Mutating an antibody Fv against a BrnT family toxin

The target is a BrnT family toxin: MKKMIFEWDDKKNTSNKRSHGVSFEEAQTVFFDENAIEFDDPDHSIQEERFILLGLSQSLKVLVVCHCYRIDESKIRIISARKATKKEQGVYLRRSL

The starting Fv, with each chain numbered sequentially: VH: QVQLQESGPGLVKPSETLSLTCTVSGFLFKYNFWHWVRQAPGKGLEWLGVISSSGDTDYNTPFTSRLTISVDTSKNQFSLKLSSVTAADTAVYYCARLRGLSFEHWGQGTLVTVSS VL: EIVLTQSPDFQSVTPKEKVTITCRASQSLGMFRHWYQQKPDQSPKLLIKHVRNLESGIPSRFSGSGSGTDFTLTINSLEAEDAATYYCQQTFSSPYTFGQGTKLEIK

A model of the two together, with the target as the first chain:
Amino acid sequence: MKKMIFEWDDKKNTSNKRSHGVSFEEAQTVFFDENAIEFDDPDHSIQEERFILLGLSQSLKVLVVCHCYRIDESKIRIISARKATKKEQGVYLRRSL
Amino acid sequence: QVQLQESGPGLVKPSETLSLTCTVSGFLFKYNFWHWVRQAPGKGLEWLGVISSSGDTDYNTPFTSRLTISVDTSKNQFSLKLSSVTAADTAVYYCARLRGLSFEHWGQGTLVTVSS
Amino acid sequence: EIVLTQSPDFQSVTPKEKVTITCRASQSLGMFRHWYQQKPDQSPKLLIKHVRNLESGIPSRFSGSGSGTDFTLTINSLEAEDAATYYCQQTFSSPYTFGQGTKLEIK
């Protein structure tokens, strides 16, 4: 039995915290939001397929998490994360109703 | 448009090896996850295992000693071998592609009967 | 291994009525829960991914929701073509598992 594993580049996590105020540790919690919305990210899906997750973190922030799937689909690689804009929060709240 | 097609023998004798190939067509990203799922007659769906484009595998626990999944990216194919089969291995075998952690694409399925 | 238990196992339903199928796990599985439809002699077909996200081309009468360890598939106004077996699935952890299935028939 293999549990879901989250991974990321540690340097990218550090820079993401600096530039966006969001750690990847917080971003991974969005994957446990039952109301999260996943979108394709075709503009960034070049060699690997990338996705965007819009959802609520454990700290009750609506985040946008760019990710892809690795090795046996047991792994989610977090690529970047940021707070959702007001417009994106609106999309999330309407879908949660 | 991704399409998957299973092929292989429909009849296998007990104790022998079940061998199937899935041929994939359509546009694919370089990094894909290819699965085998089976369904015994009148029963539910059972996940067997996965192989990634790089050849990494994960097998359902009861099958770890009998199951081999392989990939040939030059032919856009992945294959299943299940050794030491019994009547309990009689099922429709599906290949499927996982996308975003859901099975978005399925083959049509092929019935494999294990009988003397 | 994560066991998914569906309810009901079988239901005979009048067209135009609302149908609810429930899938229960022993733990919360986040967004890693999905619904499939399978008609006789056909492959499974993805209906809803990630609890509530309706797959492209699926009629809007289908919807999904989740709360903690339970998640549901709802058909708001049953059509004759919806007679099928429905499976829930989890992809939270390997081995990936399916519910035992719910067969819907038309009265």

Every structure and every effect on binding described here is a computed prediction, not a measurement.

The first mutant changes heavy-chain arginine 99 to lysine, light-chain methionine 31 to lysine and light-chain arginine 52 to alanine. In the starting template, Arg99 forms salt bridges with target Asp40 and Glu49, Met31 lies against target Phe31 and Leu53, and Arg52 hydrogen-bonds to target Asn35 and Arg95. Does predicted binding improve?

Result: No, it regresses, and the template stays. Lys99 loses the Glu49 bridge, Ala52 loses the hydrogen bonds, and Lys31 pairs with target Glu38 but gives up a backbone bond to Phe31. Any of these losses could be responsible.

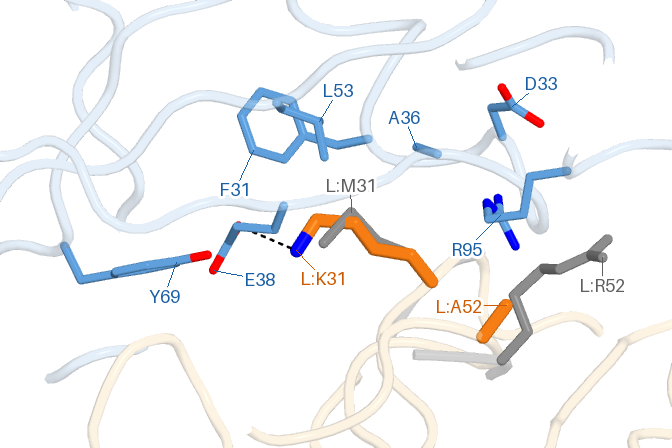
Light-chain methionine 31 to lysine and arginine 52 to alanine near target Phe31, Glu38 and Arg95, with old side chains gray, new ones orange and target residues blue. The close-ups each come from a single predicted structure, whose polar contacts are dashed; some don't hold up in repeat predictions, and the text doesn't count them.

Next come heavy-chain phenylalanine 29 to histidine, light-chain arginine 52 to glutamine and light-chain tyrosine 96 to asparagine. Phe29 rests on target Ser45 and Glu49, Arg52 bonds as before, and Tyr96 grazes target Asp72 to Ser74. Is complex formation favoured or disfavoured?

Result: Neither; the prediction is about the same. His29 keeps the same neighbours, Gln52 bonds to the target Asn35 backbone, and Asn96 finds no lasting partner. Enough contact apparently survives.

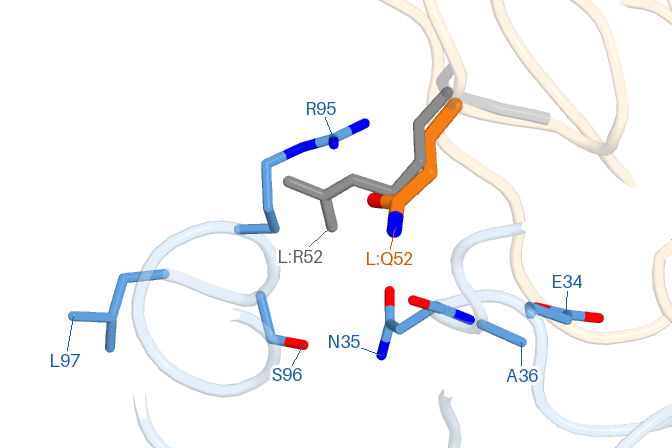
Light-chain arginine 52 to glutamine, beside target Asn35 and Arg95.

Take light-chain phenylalanine 32 to glutamine with light-chain valine 51 to asparagine. The phenylalanine sits among target Met4, Phe31 and Ile76, while the valine just reaches target Glu34. Would you keep this mutant or drop it?

Result: Drop it; predicted binding suffers greatly. The binder cannot be placed reliably, so its new contacts are unknown. Removing a ring from a hydrophobic patch is a plausible cause, though neither mutation is tested alone.

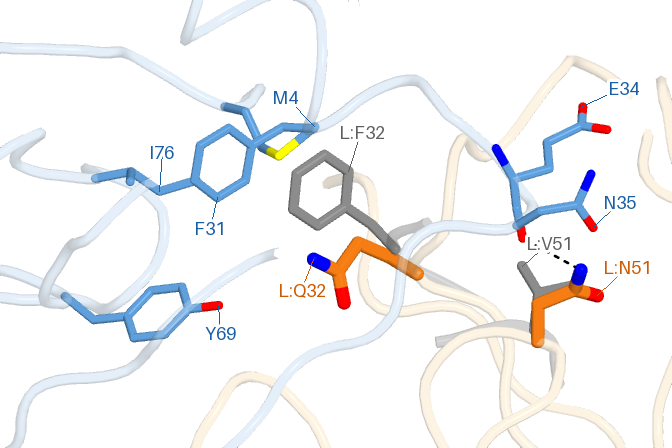
Light-chain phenylalanine 32 to glutamine and valine 51 to asparagine, with target Met4, Phe31, Glu34 and Ile76.

A heavy-chain mutant changes phenylalanine 33 to lysine, arginine 97 to lysine and glycine 100 to arginine. Phe33 covers target Tyr69 to Ile71 and Glu73, Arg97 pairs with target Glu49, and Gly100 skims target Glu38, Phe51 and Tyr69. Is this an improvement?

Result: No, a predicted regression. The pose shifts, with Lys33 bridging to target Asp72 and Arg100 to target Glu38 and Asp40. Lys97 loses Glu49, and heavy-chain Arg99 loses its Asp40 bridge. The new charge pairs seem not to repay the contacts displaced.

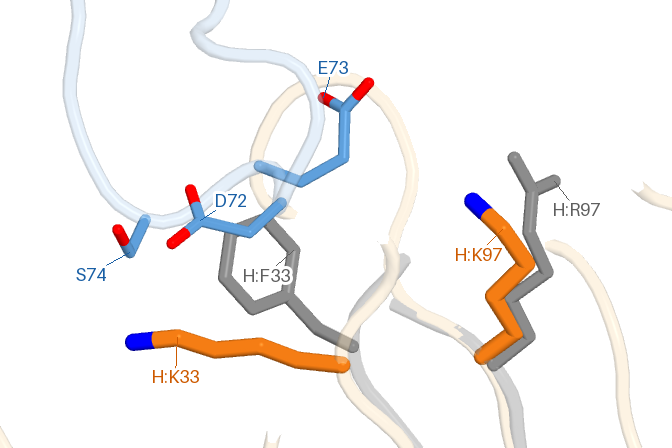
Heavy-chain phenylalanine 33 to lysine and arginine 97 to lysine near target Asp72 to Ser74, with the old binder laid onto the new pose.

Heavy-chain threonine 57 to lysine, at the fringe of target Asp72, is paired with light-chain arginine 52 to glutamine, beside target Asn35 and Arg95. Do these favour or disfavour the complex?

Result: Neither; modelled formation is essentially unaffected. Lys57 only brushes target Lys2 and Asp72, probably too lightly to matter, and Gln52 again bonds to the Asn35 backbone.

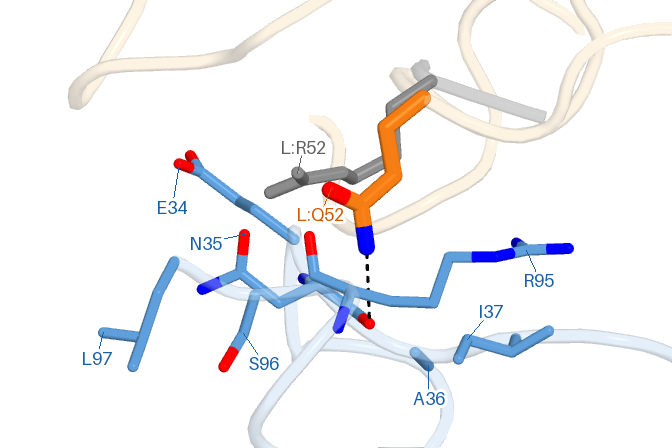
Light-chain arginine 52 to glutamine, with target Asn35, Arg95 and Ser96.

Light-chain asparagine 53 to glutamine lengthens an amide that hydrogen-bonds to target Arg95 and the target Ala36 backbone. Should it be kept?

Result: Keep it; predicted binding improves, and this becomes the template. Gln53 lies along target Ile37 and Glu38 and bonds to the Glu38 backbone, although light-chain His50 loses its bond to that residue. The extra reach probably seats the amide more snugly against this strand.

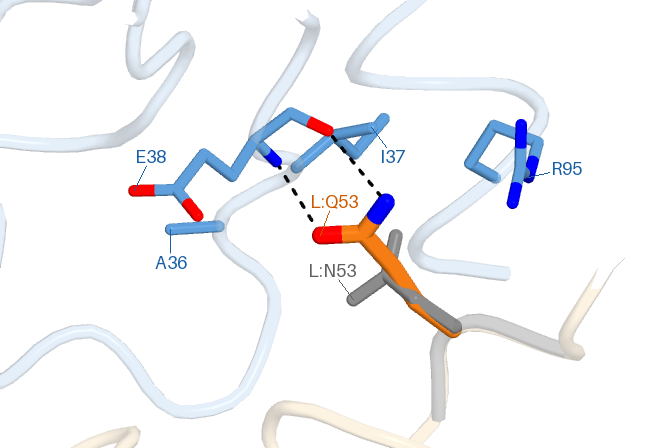
Light-chain asparagine 53 to glutamine, beside target Ala36 to Glu38 and Arg95.

Heavy-chain lysine 30 to threonine alters a residue bonded backbone to backbone with target Gln47. Does it improve binding?

Result: No; computed binding is neither better nor worse. Thr30 hardly reaches Gln47, and heavy-chain Tyr31 leaves target Glu48, suggesting that these particular contacts contribute little.

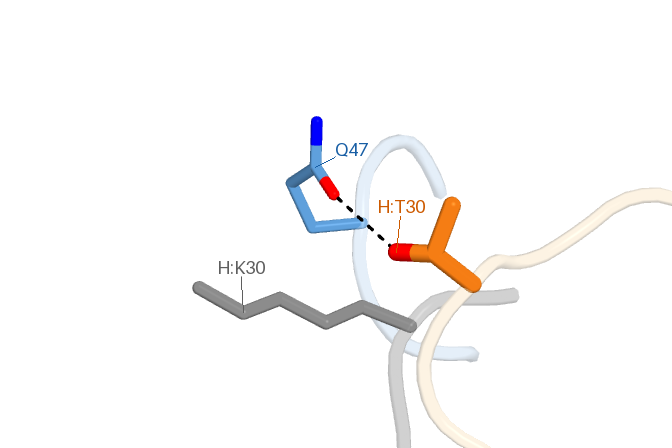
Heavy-chain lysine 30 to threonine, near target Gln47.

Light-chain methionine 31 to isoleucine replaces a flexible side chain touching target Phe31, Glu38 and Leu53. Is complex formation favoured or disfavoured?

Result: Favoured in the prediction, so the template takes it on. Ile31 retains the hydrophobic partners and the backbone bond to Phe31 but leaves Glu38. A stiffer, branched side chain may fit this nonpolar spot with less loss of freedom.

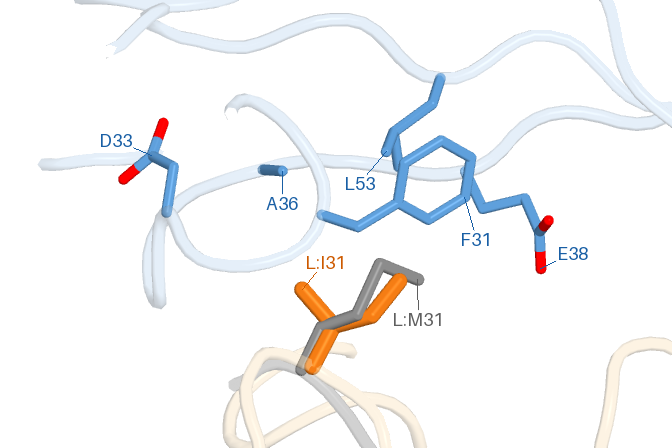
Light-chain methionine 31 to isoleucine, with target Phe31 and Leu53.

Light-chain tyrosine 96 to tryptophan enlarges a ring that now grazes target Ile71. Would you keep or drop it?

Result: Either way; predicted binding hardly shifts, and the template stands. Trp96 makes no stable target contact, so the added bulk appears to go unused.

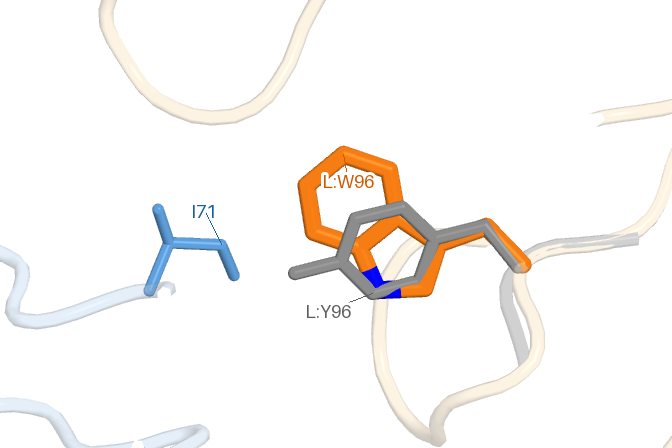
Light-chain tyrosine 96 to tryptophan, near target Ile71.

Light-chain glutamine 53 to tyrosine replaces the amide that touches target Ile37 and bonds to the target Glu38 backbone. Is this an improvement?

Result: No, a large predicted regression. Tyr53 only skims the strand and loses the hydrogen bond, while heavy-chain Val50 parts from target Ile71. A rigid ring probably cannot reach the backbone as either amide does.

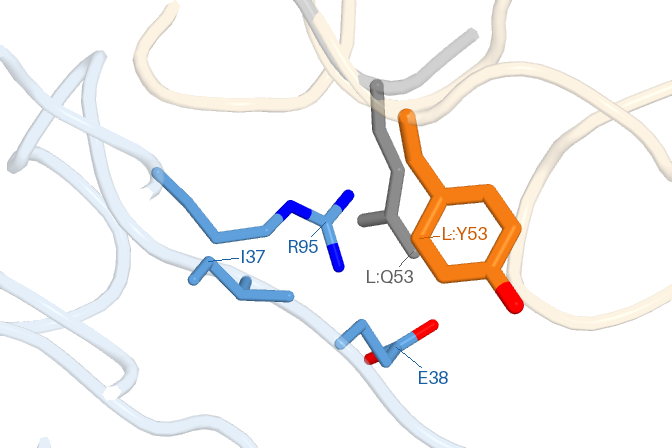
Light-chain glutamine 53 to tyrosine, with target Ile37, Glu38 and Arg95.

Heavy-chain tyrosine 31 to histidine changes a ring resting on target Gln47. Does it favour or disfavour the complex?

Result: Neither; expected formation is much the same. His31 hydrogen-bonds to the Gln47 backbone, apparently an even trade for the packing.

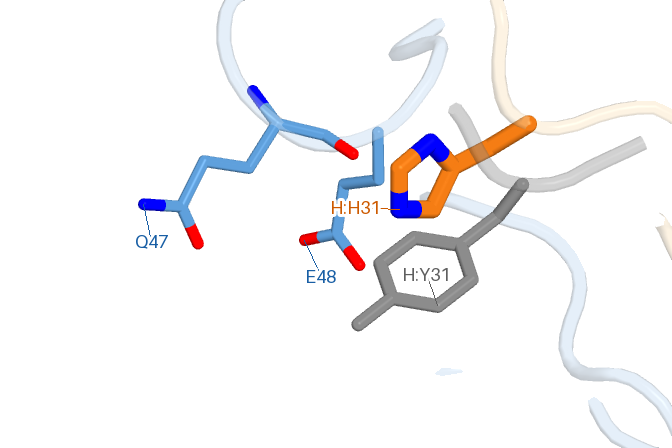
Heavy-chain tyrosine 31 to histidine, beside target Gln47 and Glu48.

Heavy-chain glycine 100 to aspartate adds a side chain where the loop lightly meets target Glu38, Phe51 and Tyr69. Keep it or drop it?

Result: Drop it; modelled binding suffers. Asp100 contacts Phe51 and bonds to Tyr69, but puts its negative charge close to Glu38. Repulsion likely outweighs the gains.

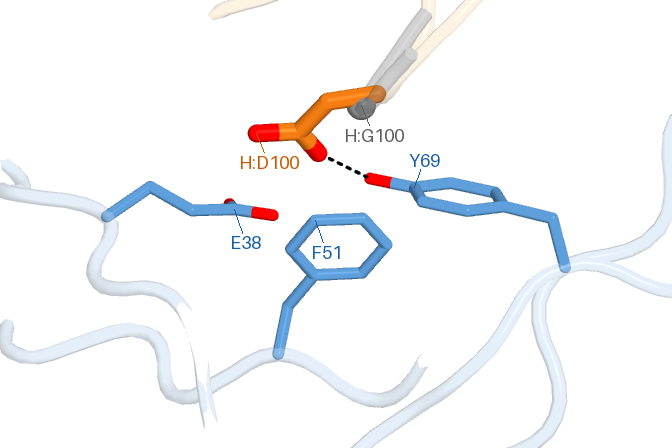
Heavy-chain glycine 100 to aspartate, among target Glu38, Phe51 and Tyr69.

A light-chain mutant changes glycine 30 to methionine, phenylalanine 32 to isoleucine and histidine 50 to asparagine. The glycine brushes target Phe31 and Phe32, the phenylalanine presses on target Phe31 and Ile76, and the histidine touches target Glu38. Does binding improve?

Result: No, it is predicted to regress. Met30 gains target Phe6, Phe31 and Phe32, but Ile32 reaches only target Met4, and Asn50 largely withdraws from Glu38. Loss of the light-chain Phe32 ring is again a suspect, without being isolated.

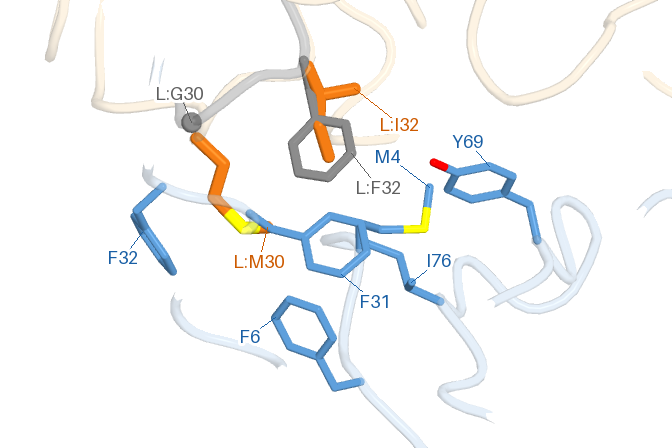
Light-chain glycine 30 to methionine and phenylalanine 32 to isoleucine, with target Met4, Phe6, Phe31 and Phe32.

Heavy-chain lysine 30 to threonine returns alongside heavy-chain aspartate 56 to asparagine. Lys30 now only grazes target Gln47, and Asp56 sits close to target Asp72. Is complex formation favoured or disfavoured?

Result: Favoured, as computed, and both mutations enter the template. Asn56 and heavy-chain Ser52 hydrogen-bond to Asp72, while Thr30 stays peripheral. Since Thr30 alone is neutral on an earlier template, the gain probably comes from exchanging charge repulsion for hydrogen bonding.

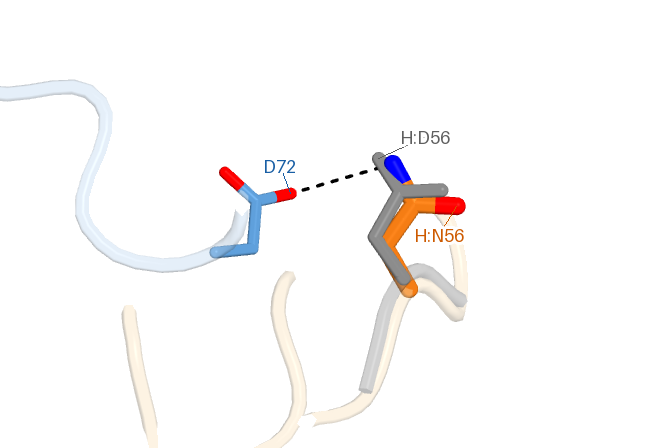
Heavy-chain aspartate 56 to asparagine, beside target Asp72.

Heavy-chain leucine 98 to glycine removes a side chain lying against target Ile71. Would you keep this mutant?

Result: Either way; predicted binding holds level, and the template is unchanged. Gly98 has no lasting contact and heavy-chain Phe29 loses its packing, but heavy-chain Tyr31 engages target Ile46 and Gln47, perhaps compensating.

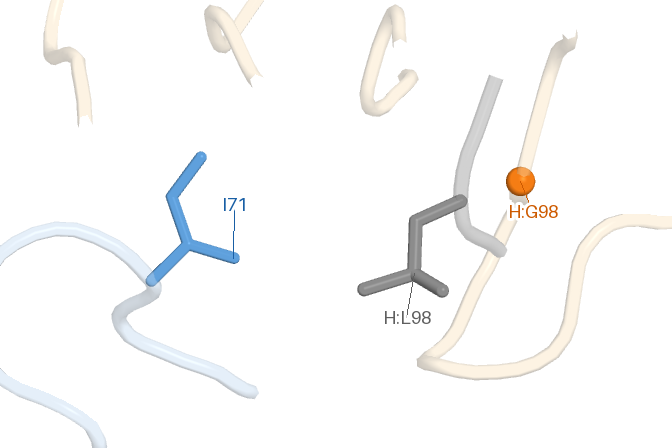
Heavy-chain leucine 98 to glycine, near target Ile71.

Consider light-chain histidine 50 to arginine, serine 94 to aspartate and tyrosine 96 to valine. His50 touches target Glu38, Ser94 shares a backbone hydrogen bond with target Lys2, and Tyr96 now rests on target Ile71. Is this an improvement?

Result: No, predicted binding is far worse. Arg50 gains a salt bridge to Glu38, but Asp94 trades the Lys2 bond for one to target Ser74, and Val96 loses Ile71. Earlier templates tolerate changes at position 96, which casts suspicion on the other mutations without settling the cause.

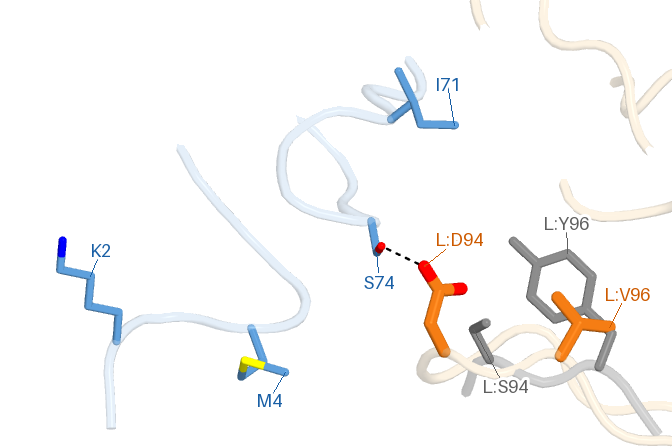
Light-chain serine 94 to aspartate and tyrosine 96 to valine, with target Lys2, Ile71 and Ser74.

Heavy-chain tyrosine 31 to serine and leucine 98 to glycine accompany light-chain serine 93 to alanine. Tyr31 skims target Gln47, Glu48 and Asp72, Leu98 touches target Ile71, and Ser93 meets target Met1 and Lys3. Is the complex favoured or disfavoured?

Result: Favoured in the prediction, and all three join the template. Ser31 bonds to the target backbone from Gln47 to Glu49, Gly98 makes no stable contact, and Ala93 keeps the same neighbours. Light-chain Lys49 gains a bridge to target Glu38 as heavy-chain Arg97 loses its own to Glu49. Gly98 alone is neutral, so the small serine may help by approaching the backbone, though Ala93 or the combination could also matter.

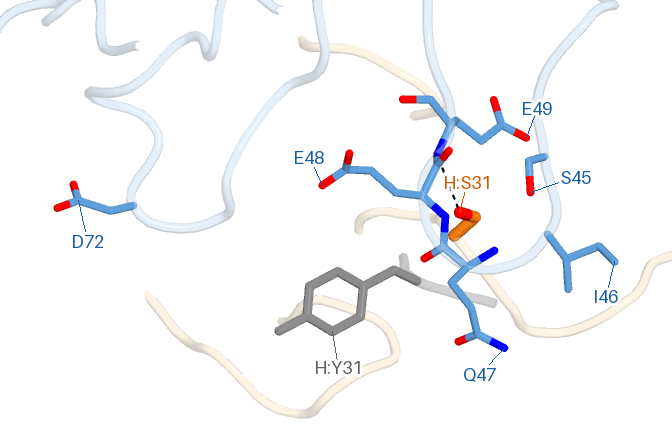
Heavy-chain tyrosine 31 to serine, beside target Gln47, Glu48 and Glu49.

Light-chain phenylalanine 92 to tyrosine adds a hydroxyl to a ring touching target Lys3, Met4 and Phe32. Keep it or drop it?

Result: Keep it; expected binding improves. Tyr92 preserves those contacts and a backbone bond to Met4, so its own contacts do not explain the gain. A subtle resettling might: heavy-chain Asn56 gains a bond to target Glu73, and light-chain Tyr96 one to the target Ile71 backbone.

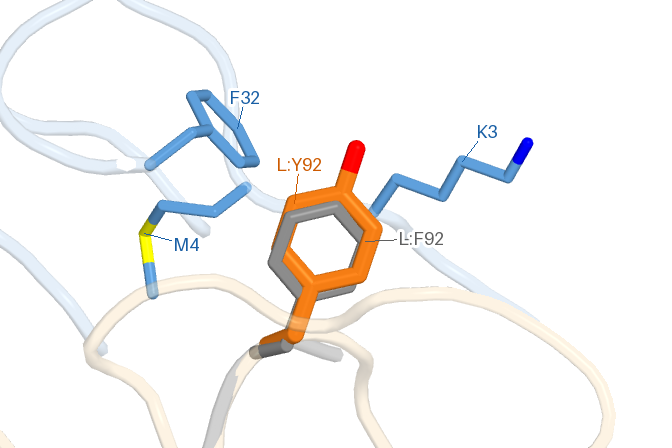
Light-chain phenylalanine 92 to tyrosine, with target Lys3, Met4 and Phe32.

This mutant is the best overall and is predicted to bind far better than the start. It carries heavy-chain Thr30, Ser31, Asn56 and Gly98, and light-chain Ile31, Gln53, Tyr92 and Ala93.

Its sequence: VH: QVQLQESGPGLVKPSETLSLTCTVSGFLFTSNFWHWVRQAPGKGLEWLGVISSSGNTDYNTPFTSRLTISVDTSKNQFSLKLSSVTAADTAVYYCARGRGLSFEHWGQGTLVTVSS VL: EIVLTQSPDFQSVTPKEKVTITCRASQSLGIFRHWYQQKPDQSPKLLIKHVRQLESGIPSRFSGSGSGTDFTLTINSLEAEDAATYYCQQTYASPYTFGQGTKLEIK

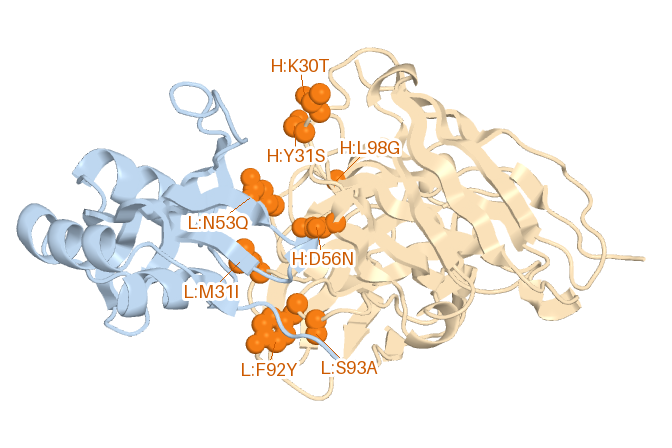
The whole final complex, with the target pale blue, the binder pale orange and side chains that differ from the start as orange spheres.

Against this target, the predictions favour hydrophobic cover for target Met4, Phe31, Phe32, Leu53 and Ile76, supplied by light-chain Ile31 and aromatic rings at light-chain 32 and 92. Heavy-chain Phe33 likewise covers target Tyr69 to Ile71. They favour neutral amides as hydrogen-bond partners, with light-chain Gln53 at the target Glu38 backbone and heavy-chain Asn56 at target Asp72. The best design also retains salt bridges from heavy-chain Arg99 to target Asp40 and Glu49 and from light-chain Arg33 to target Glu34, along with backbone bonds from light-chain 31, 92 and 94.

The predictions disfavour acidic side chains beside target Glu38 or Asp72, and tyrosine at light-chain 53. Less certainly, because those mutations come in groups, they disfavour removing the light-chain Phe32 ring or adding salt bridges at the expense of existing packing and backbone bonds.